The starting design is an antibody Fv that sits on a bacterial PilZ domain-containing protein, gripping its loops and strands through the three heavy-chain CDRs.

Target: MAIPQGRRQYSRTSVKWPVTLLTSQDKTEGETENVSPTGVFISCTVVPLSEGSLRLVIKVPGHQPINVAGKVVWSKVLNPNKGAPSFGVGVQFTKISENDSHFLREVILKRYGKMINRLIA

Starting design: VH: EVQLVESGGGLVQPGGSLRLSCAASGFTFSNYYMHWVRQAPGKGLEWVAGILIQLSYTYYADSVKGRFTISADTSKNTAYLQMNSLRAEDTAVYYCARSRASRPLDLDYWGQGTLVTVSS VL: DIQMTQSPSSLSASVGDRVTITCRASQFDKNIKVAWYQQKPGKAPKLLIYGTSKLQSGVPSRFSGSGSGTDFTLTISSLQPEDFATYYCQQTLSFPATFGQGTKVEIK

This is the structural model for those sequences.
Amino acid sequence: MAIPQGRRQYSRTSVKWPVTLLTSQDKTEGETENVSPTGVFISCTVVPLSEGSLRLVIKVPGHQPINVAGKVVWSKVLNPNKGAPSFGVGVQFTKISENDSHFLREVILKRYGKMINRLIA
Amino acid sequence: EVQLVESGGGLVQPGGSLRLSCAASGFTFSNYYMHWVRQAPGKGLEWVAGILIQLSYTYYADSVKGRFTISADTSKNTAYLQMNSLRAEDTAVYYCARSRASRPLDLDYWGQGTLVTVSS
Amino acid sequence: DIQMTQSPSSLSASVGDRVTITCRASQFDKNIKVAWYQQKPGKAPKLLIYGTSKLQSGVPSRFSGSGSGTDFTLTISSLQPEDFATYYCQQTLSFPATFGQGTKVEIK
Repeated sequence: MAIPQGRRQYSRTSVKWPVTLLTSQDKTEGETENVSPTGVFISCTVVPLSEGSLRLVIKVPGHQPINVAGKVVWSKVLNPNKGAPSFGVGVQFTKISENDSHFLREVILKRYGKMINRLIA
Repeated sequence: EVQLVESGGGLVQPGGSLRLSCAASGFTFSNYYMHWVRQAPGKGLEWVAGILIQLSYTYYADSVKGRFTISADTSKNTAYLQMNSLRAEDTAVYYCARSRASRPLDLDYWGQGTLVTVSS
Repeated sequence: DIQMTQSPSSLSASVGDRVTITCRASQFDKNIKVAWYQQKPGKAPKLLIYGTSKLQSGVPSRFSGSGSGTDFTLTISSLQPEDFATYYCQQTLSFPATFGQGTKVEIK
């Protein structure tokens, strides 16, 4: 299992959760591709704003929505050879509650534990 | 204040080439789409090309695909339309317009237009 | 691609009249949104309505938009002398952008 190098400081877990990206002027819908306690990778069919600062409302099944502040640290085209491309946005969290941060750590630990159980079995 | 100023129009022979420029000011250029829309004399509006500036991702109308190239230079806040293999039916006023990245096809500001005439 | 067909091609009306212009998409899609533009002779188009029904900043409230699916409408509730212009609809769902052929509004 390869973990990308660079600006990532924590393991990420693949989750597909609806997310609303909000700035003072705009609202964009997307879907998480992976998440960590410090950030999220989001896919959208419309490019989110590149202003840097935004608020995210992450809709987690079976949990209260996660409200975080963050900044865009990169964006890219995900499907450049398709007629209808999608876009990726890397967001680093700048404000997150202790409860939401704890929940994200627990999600990561639960998925890590599932991988270990499969290897042992 | 938002300003878009087109330039580079003129008379050109069929098969020729021309490069249009759209100088932008009054907004953060890289946060927007830029578009070219043309209007033949006495006719309606036809969208030609668009570019998502931040990612340099481009779109083209079928009528110009392979002949026209949209590009942008963020250091000059300028979008370009390189038009090659020009035909009489390309004769039009060419407008540049912008749209917000979150609303890619809502053309909220337009330039004054520049006339391109393709005639032998 | 989605084609847009406007009707009528032209109309004449008196100051104070209610004017309705229609725009039809070639394909049904519940997510189609429409923008409306006003163009006066010798000038660039000006955005009036986006998202089918949302008024652009600085546009008088006598302009309104409605519709869904395939049928969309621009309404001028009380026509003013400055509303003499050609109006274009445009689908904003997907690239390529496509415009209706225009409706010329003449004031009697």

Numbering is sequential along each chain. All structures and binding effects here are computed, not measured.

In CDR-H1, heavy N31 hydrogen-bonds to target S50. In CDR-H2, heavy L52, L55 and Y57 cover a patch formed by target K76, V77, P85 and F87, while heavy Q54 bonds to target S75. In CDR-H3, heavy R100 and S102 bond to target Q25 and D26 respectively, and heavy P104 rests against target V46.

The first variant, heavy N31L, is predicted to be a much better binder. The asparagine offered a hydrogen bond to target S50, whereas the leucine lies along target L49, S50 and E51. Covering this loop, with its nonpolar L49, is probably worth more than the lost bond. This variant becomes the baseline.

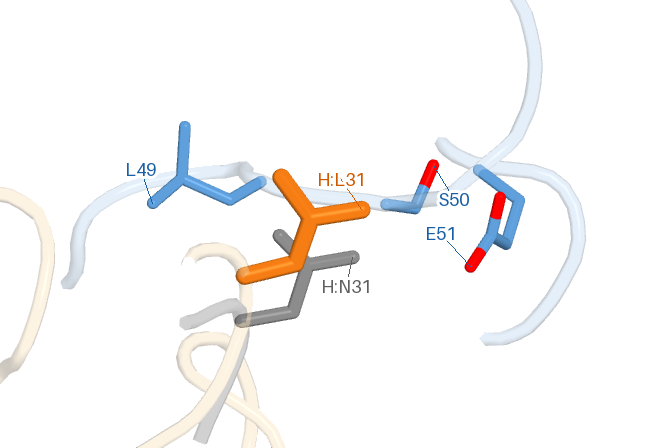
Heavy N31L beside target L49, S50 and E51, with the old side chain gray, the new one orange and target residues blue. Throughout, dashed lines are the polar contacts of just the one model drawn; a bond that most other predictions lack is treated as absent in the text.

The predicted affinity of heavy Y57V comes out behind the baseline. The tyrosine spanned target V77 and P85, but the valine reaches only V77. The pose shifts, bringing heavy D62 into a salt bridge with target K82 but also placing heavy K65 near that like charge. Heavy L31 and L55 both lose some packing.

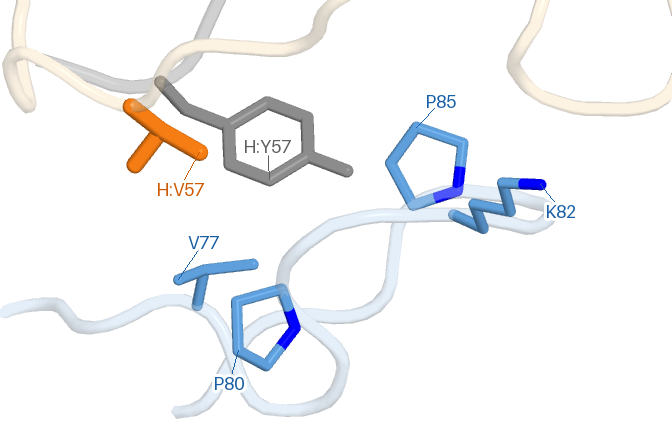
Heavy Y57V with target V77, P80, K82 and P85.

The heavy L55V variant is computed to lower affinity sharply. Valine touches the same target residues as leucine, S75, K76, V77 and F87, and elsewhere there are only scattered gains and losses, so the contacts hardly explain the drop. Perhaps the shorter, beta-branched side chain fits the strand surface less snugly.

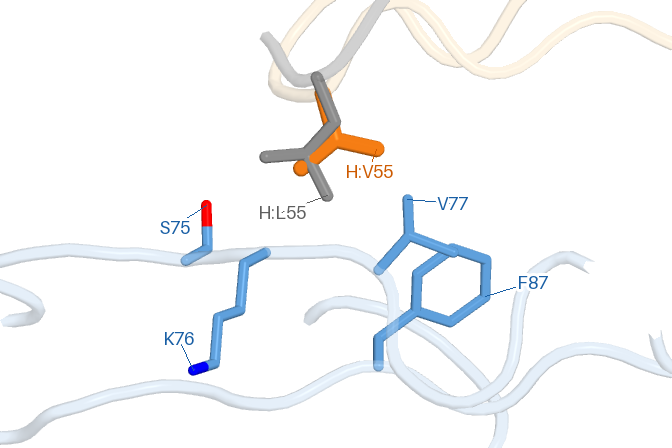
Heavy L55V against target S75, K76, V77 and F87.

Heavy S30N+Y57T+R100Y, set against the baseline, is a far weaker binder in the model. Heavy position 30 merely grazes the target either way, T57 keeps target V77 but loses P85, and Y100 finds no lasting partner where the arginine bonded to target Q25. The Fv adopts a different pose, and the blame cannot be pinned on one replacement.

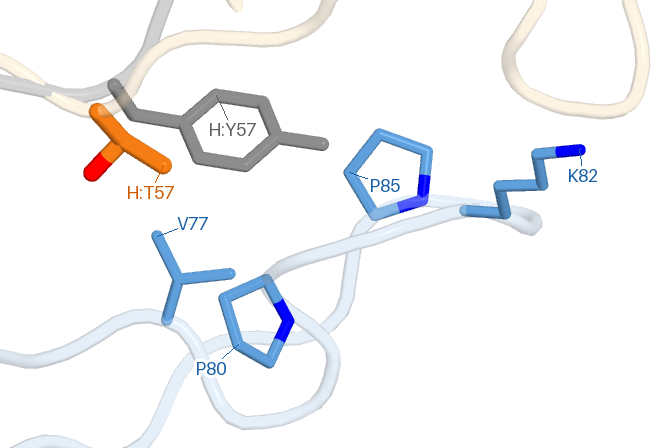
Heavy Y57T with target V77, P80, K82 and P85.

Modelled in complex with the target, heavy A101L seems a much weaker binder. The alanine sat against target L49, and with leucine the Fv can no longer be placed reliably. I suspect there is room here for a methyl group and little more.

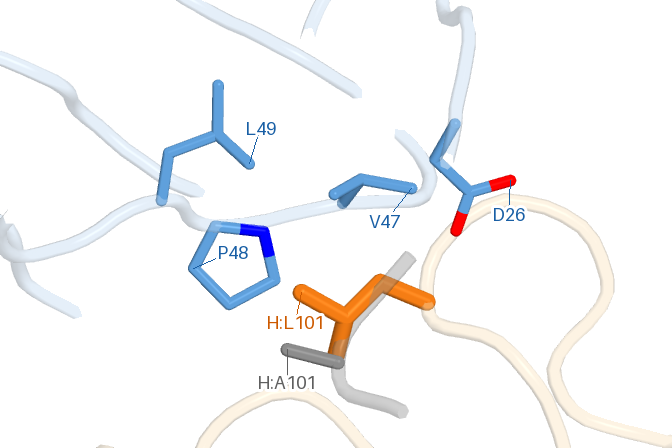
Heavy A101L near target D26, V47, P48 and L49.

Next comes heavy L31H+Y57V+S102M, and the predicted outcome is an improvement. Heavy H31 stays against target L49 and adds a hydrogen bond to the S50 backbone. Heavy M102 gives up the serine's bond to target D26 but stretches across D26, K27, T28, V46 and P48, and heavy R100 gains a salt bridge to D26. Heavy V57 only brushes target V77 and F87. Since Y57V alone was unfavorable, the gain plausibly comes from the other replacements, though neither is isolated. All three pass into the new baseline.

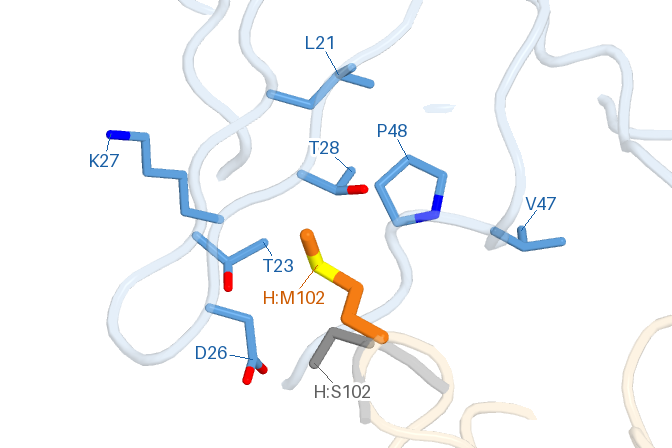
Heavy S102M among target L21, T23, D26, K27, T28, V47 and P48.

Heavy L52R is probably a much worse binder, according to the calculation. The leucine leaned on target F87, and the arginine variant has no dependable docking position. A long, charged side chain is likely hard to accommodate against this nonpolar patch.

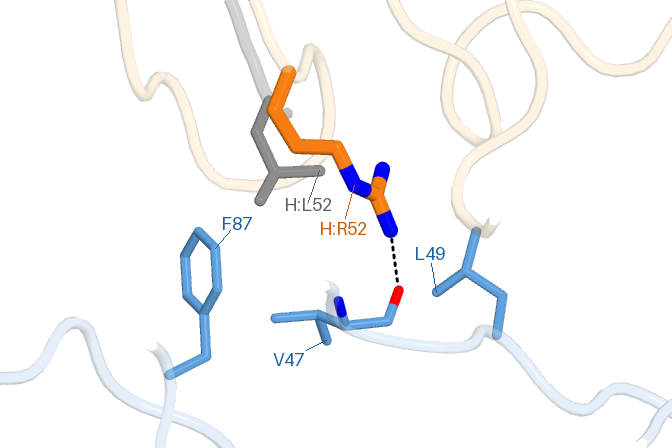
Heavy L52R near target V47, L49 and F87.

The computed affinity of heavy A101W comes out far behind the baseline. As with leucine, the alanine's contact with target L49 gives way to an uncertain placement. Both replacements are hydrophobic, which points to bulk as the difficulty.

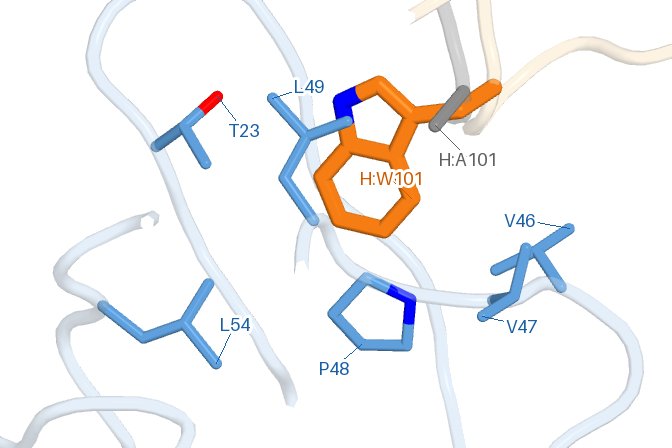
Heavy A101W near target T23, V46, V47, P48 and L49.

The heavy Q54S variant is predicted to roughly preserve affinity. In the baseline the glutamine lies against target L49. The serine scarcely reaches it, and heavy A101 also loses its contact there. The glutamine apparently contributes little, and with nothing gained the baseline stands.

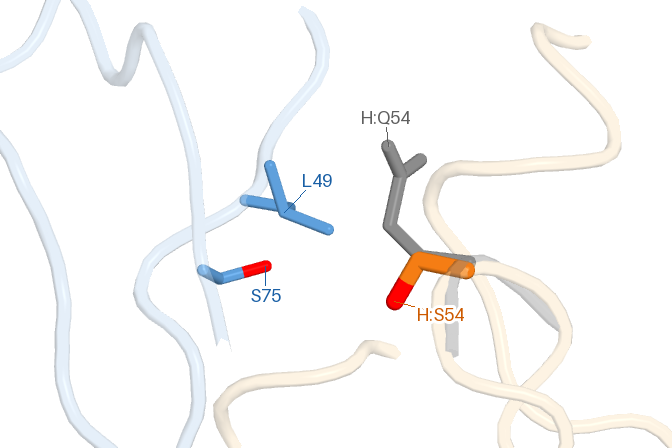
Heavy Q54S with target L49 and S75.

Set against the baseline, heavy H31N+L55V+M102T is expected to bind far more weakly. Heavy N31 keeps target L49 but loses the backbone bond to S50, V55 comes away from the strands, and T102 retains only target V46 from the methionine's broad footprint. The pose shifts, and the hydrogen bonds from heavy T28 and Y32 to target E51 disappear. L55V was costly alone, but the other replacements may add to the loss.

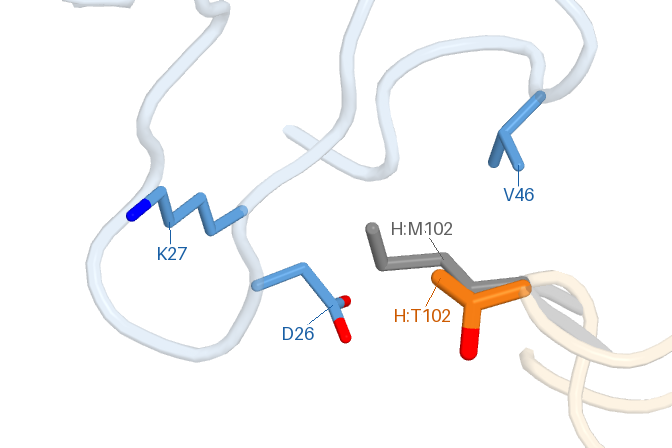
Heavy M102T with target D26, K27 and V46, the old binder laid onto the new pose.

In the model, heavy L55T+R100D+M102S also looks a much weaker binder. It yields no trustworthy arrangement, so we can only reason from what is removed: the leucine on the target strands, the methionine's reach, and the arginine's bonds to target Q25 and D26. An aspartate facing D26 could turn attraction into repulsion, although that effect is not tested separately.

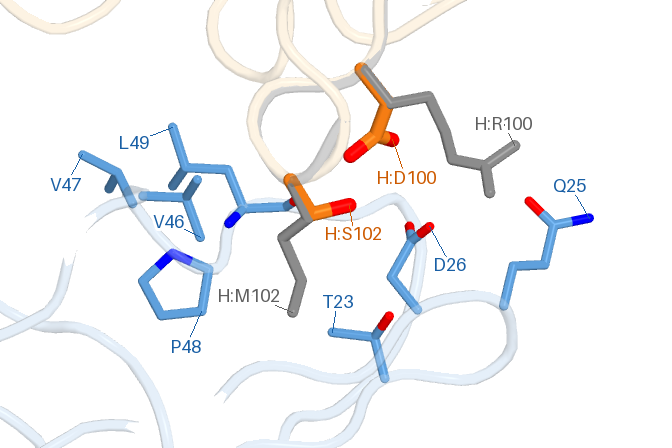
Heavy M102S and R100D near target Q25, D26, V46, P48 and L49, the variant laid onto the earlier design's pose.

With heavy P104T, the predicted outcome is a decline. The proline rested on target V46, which the threonine hardly meets, and a new bond from heavy R103 to the target Q25 backbone does not appear to compensate. The loss may reflect looser packing or an altered loop shape.

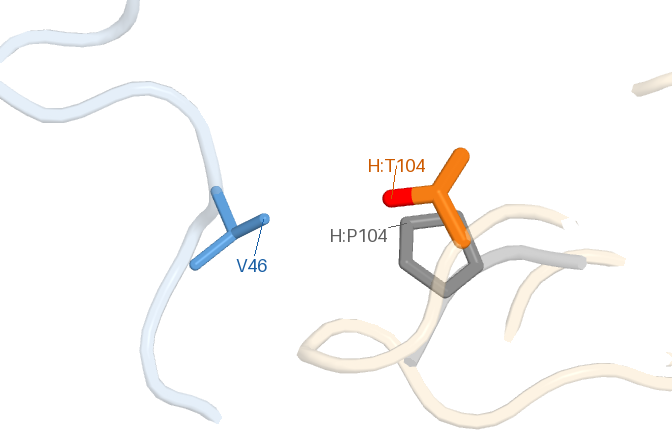
Heavy P104T beside target V46.

Heavy L52G+Y59F+P104M is probably a far worse binder, going by the prediction. In the baseline these heavy residues touch target F87, P85 and V46 respectively, and the variant cannot be positioned with any certainty. Glycine removes the side chain that covered F87, a plausible cause, but the replacements cannot be disentangled.

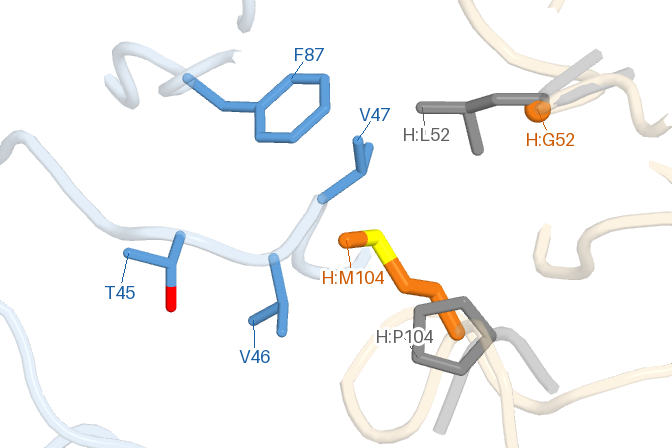
Heavy P104M and L52G with target T45, V46, V47 and F87.

The predicted affinity of heavy Q54S+P104R with light F95D comes out ahead of the baseline. Heavy S54 only skims target L49, and heavy R104 gives up target V46 without finding a steady partner. Light D95 just reaches target G83, where the phenylalanine had no persistent contact, and heavy R103 loses a salt bridge to target D26. These contacts do not explain the gain. Q54S alone was neutral, which hints at the other replacements or the combination. All three are kept.

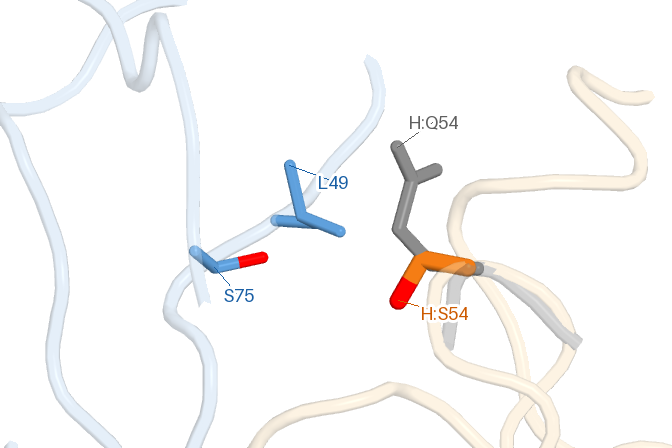
Heavy Q54S with target L49 and S75.

This variant is the best of the run, with a confidently modelled interface and predicted binding far better than at the start. Relative to the starting design, it carries heavy N31H+Q54S+Y57V+S102M+P104R and light F95D.

Final design: VH: EVQLVESGGGLVQPGGSLRLSCAASGFTFSHYYMHWVRQAPGKGLEWVAGILISLSVTYYADSVKGRFTISADTSKNTAYLQMNSLRAEDTAVYYCARSRAMRRLDLDYWGQGTLVTVSS VL: DIQMTQSPSSLSASVGDRVTITCRASQFDKNIKVAWYQQKPGKAPKLLIYGTSKLQSGVPSRFSGSGSGTDFTLTISSLQPEDFATYYCQQTLSDPATFGQGTKVEIK

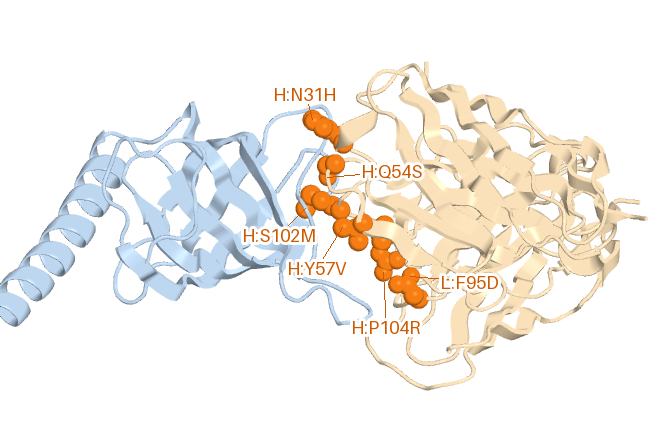
The whole final complex, target pale blue and binder pale orange, with side chains that differ from the start as orange spheres.

For this target, the predictions favor a heavy-chain grip on three areas. Along target L49 to E51, they favor a side chain at heavy 31 that covers L49, leucine or histidine, with heavy T28 and Y32 bonding to E51. Over the strands around target F87, they favor leucines at heavy 52 and 55. Around target D26, they favor a small alanine at heavy 101 and, on evidence from combined replacements only, arginine at 100 and a long, flexible methionine at 102.

Heavy 54 tolerates serine. Heavy 57 and 104 depend on context, since replacing either alone is unfavorable yet both are changed in the best design. The clearest things to avoid, as modelled, are bulk at heavy 101, arginine at heavy 52 and shortening heavy 55 to valine.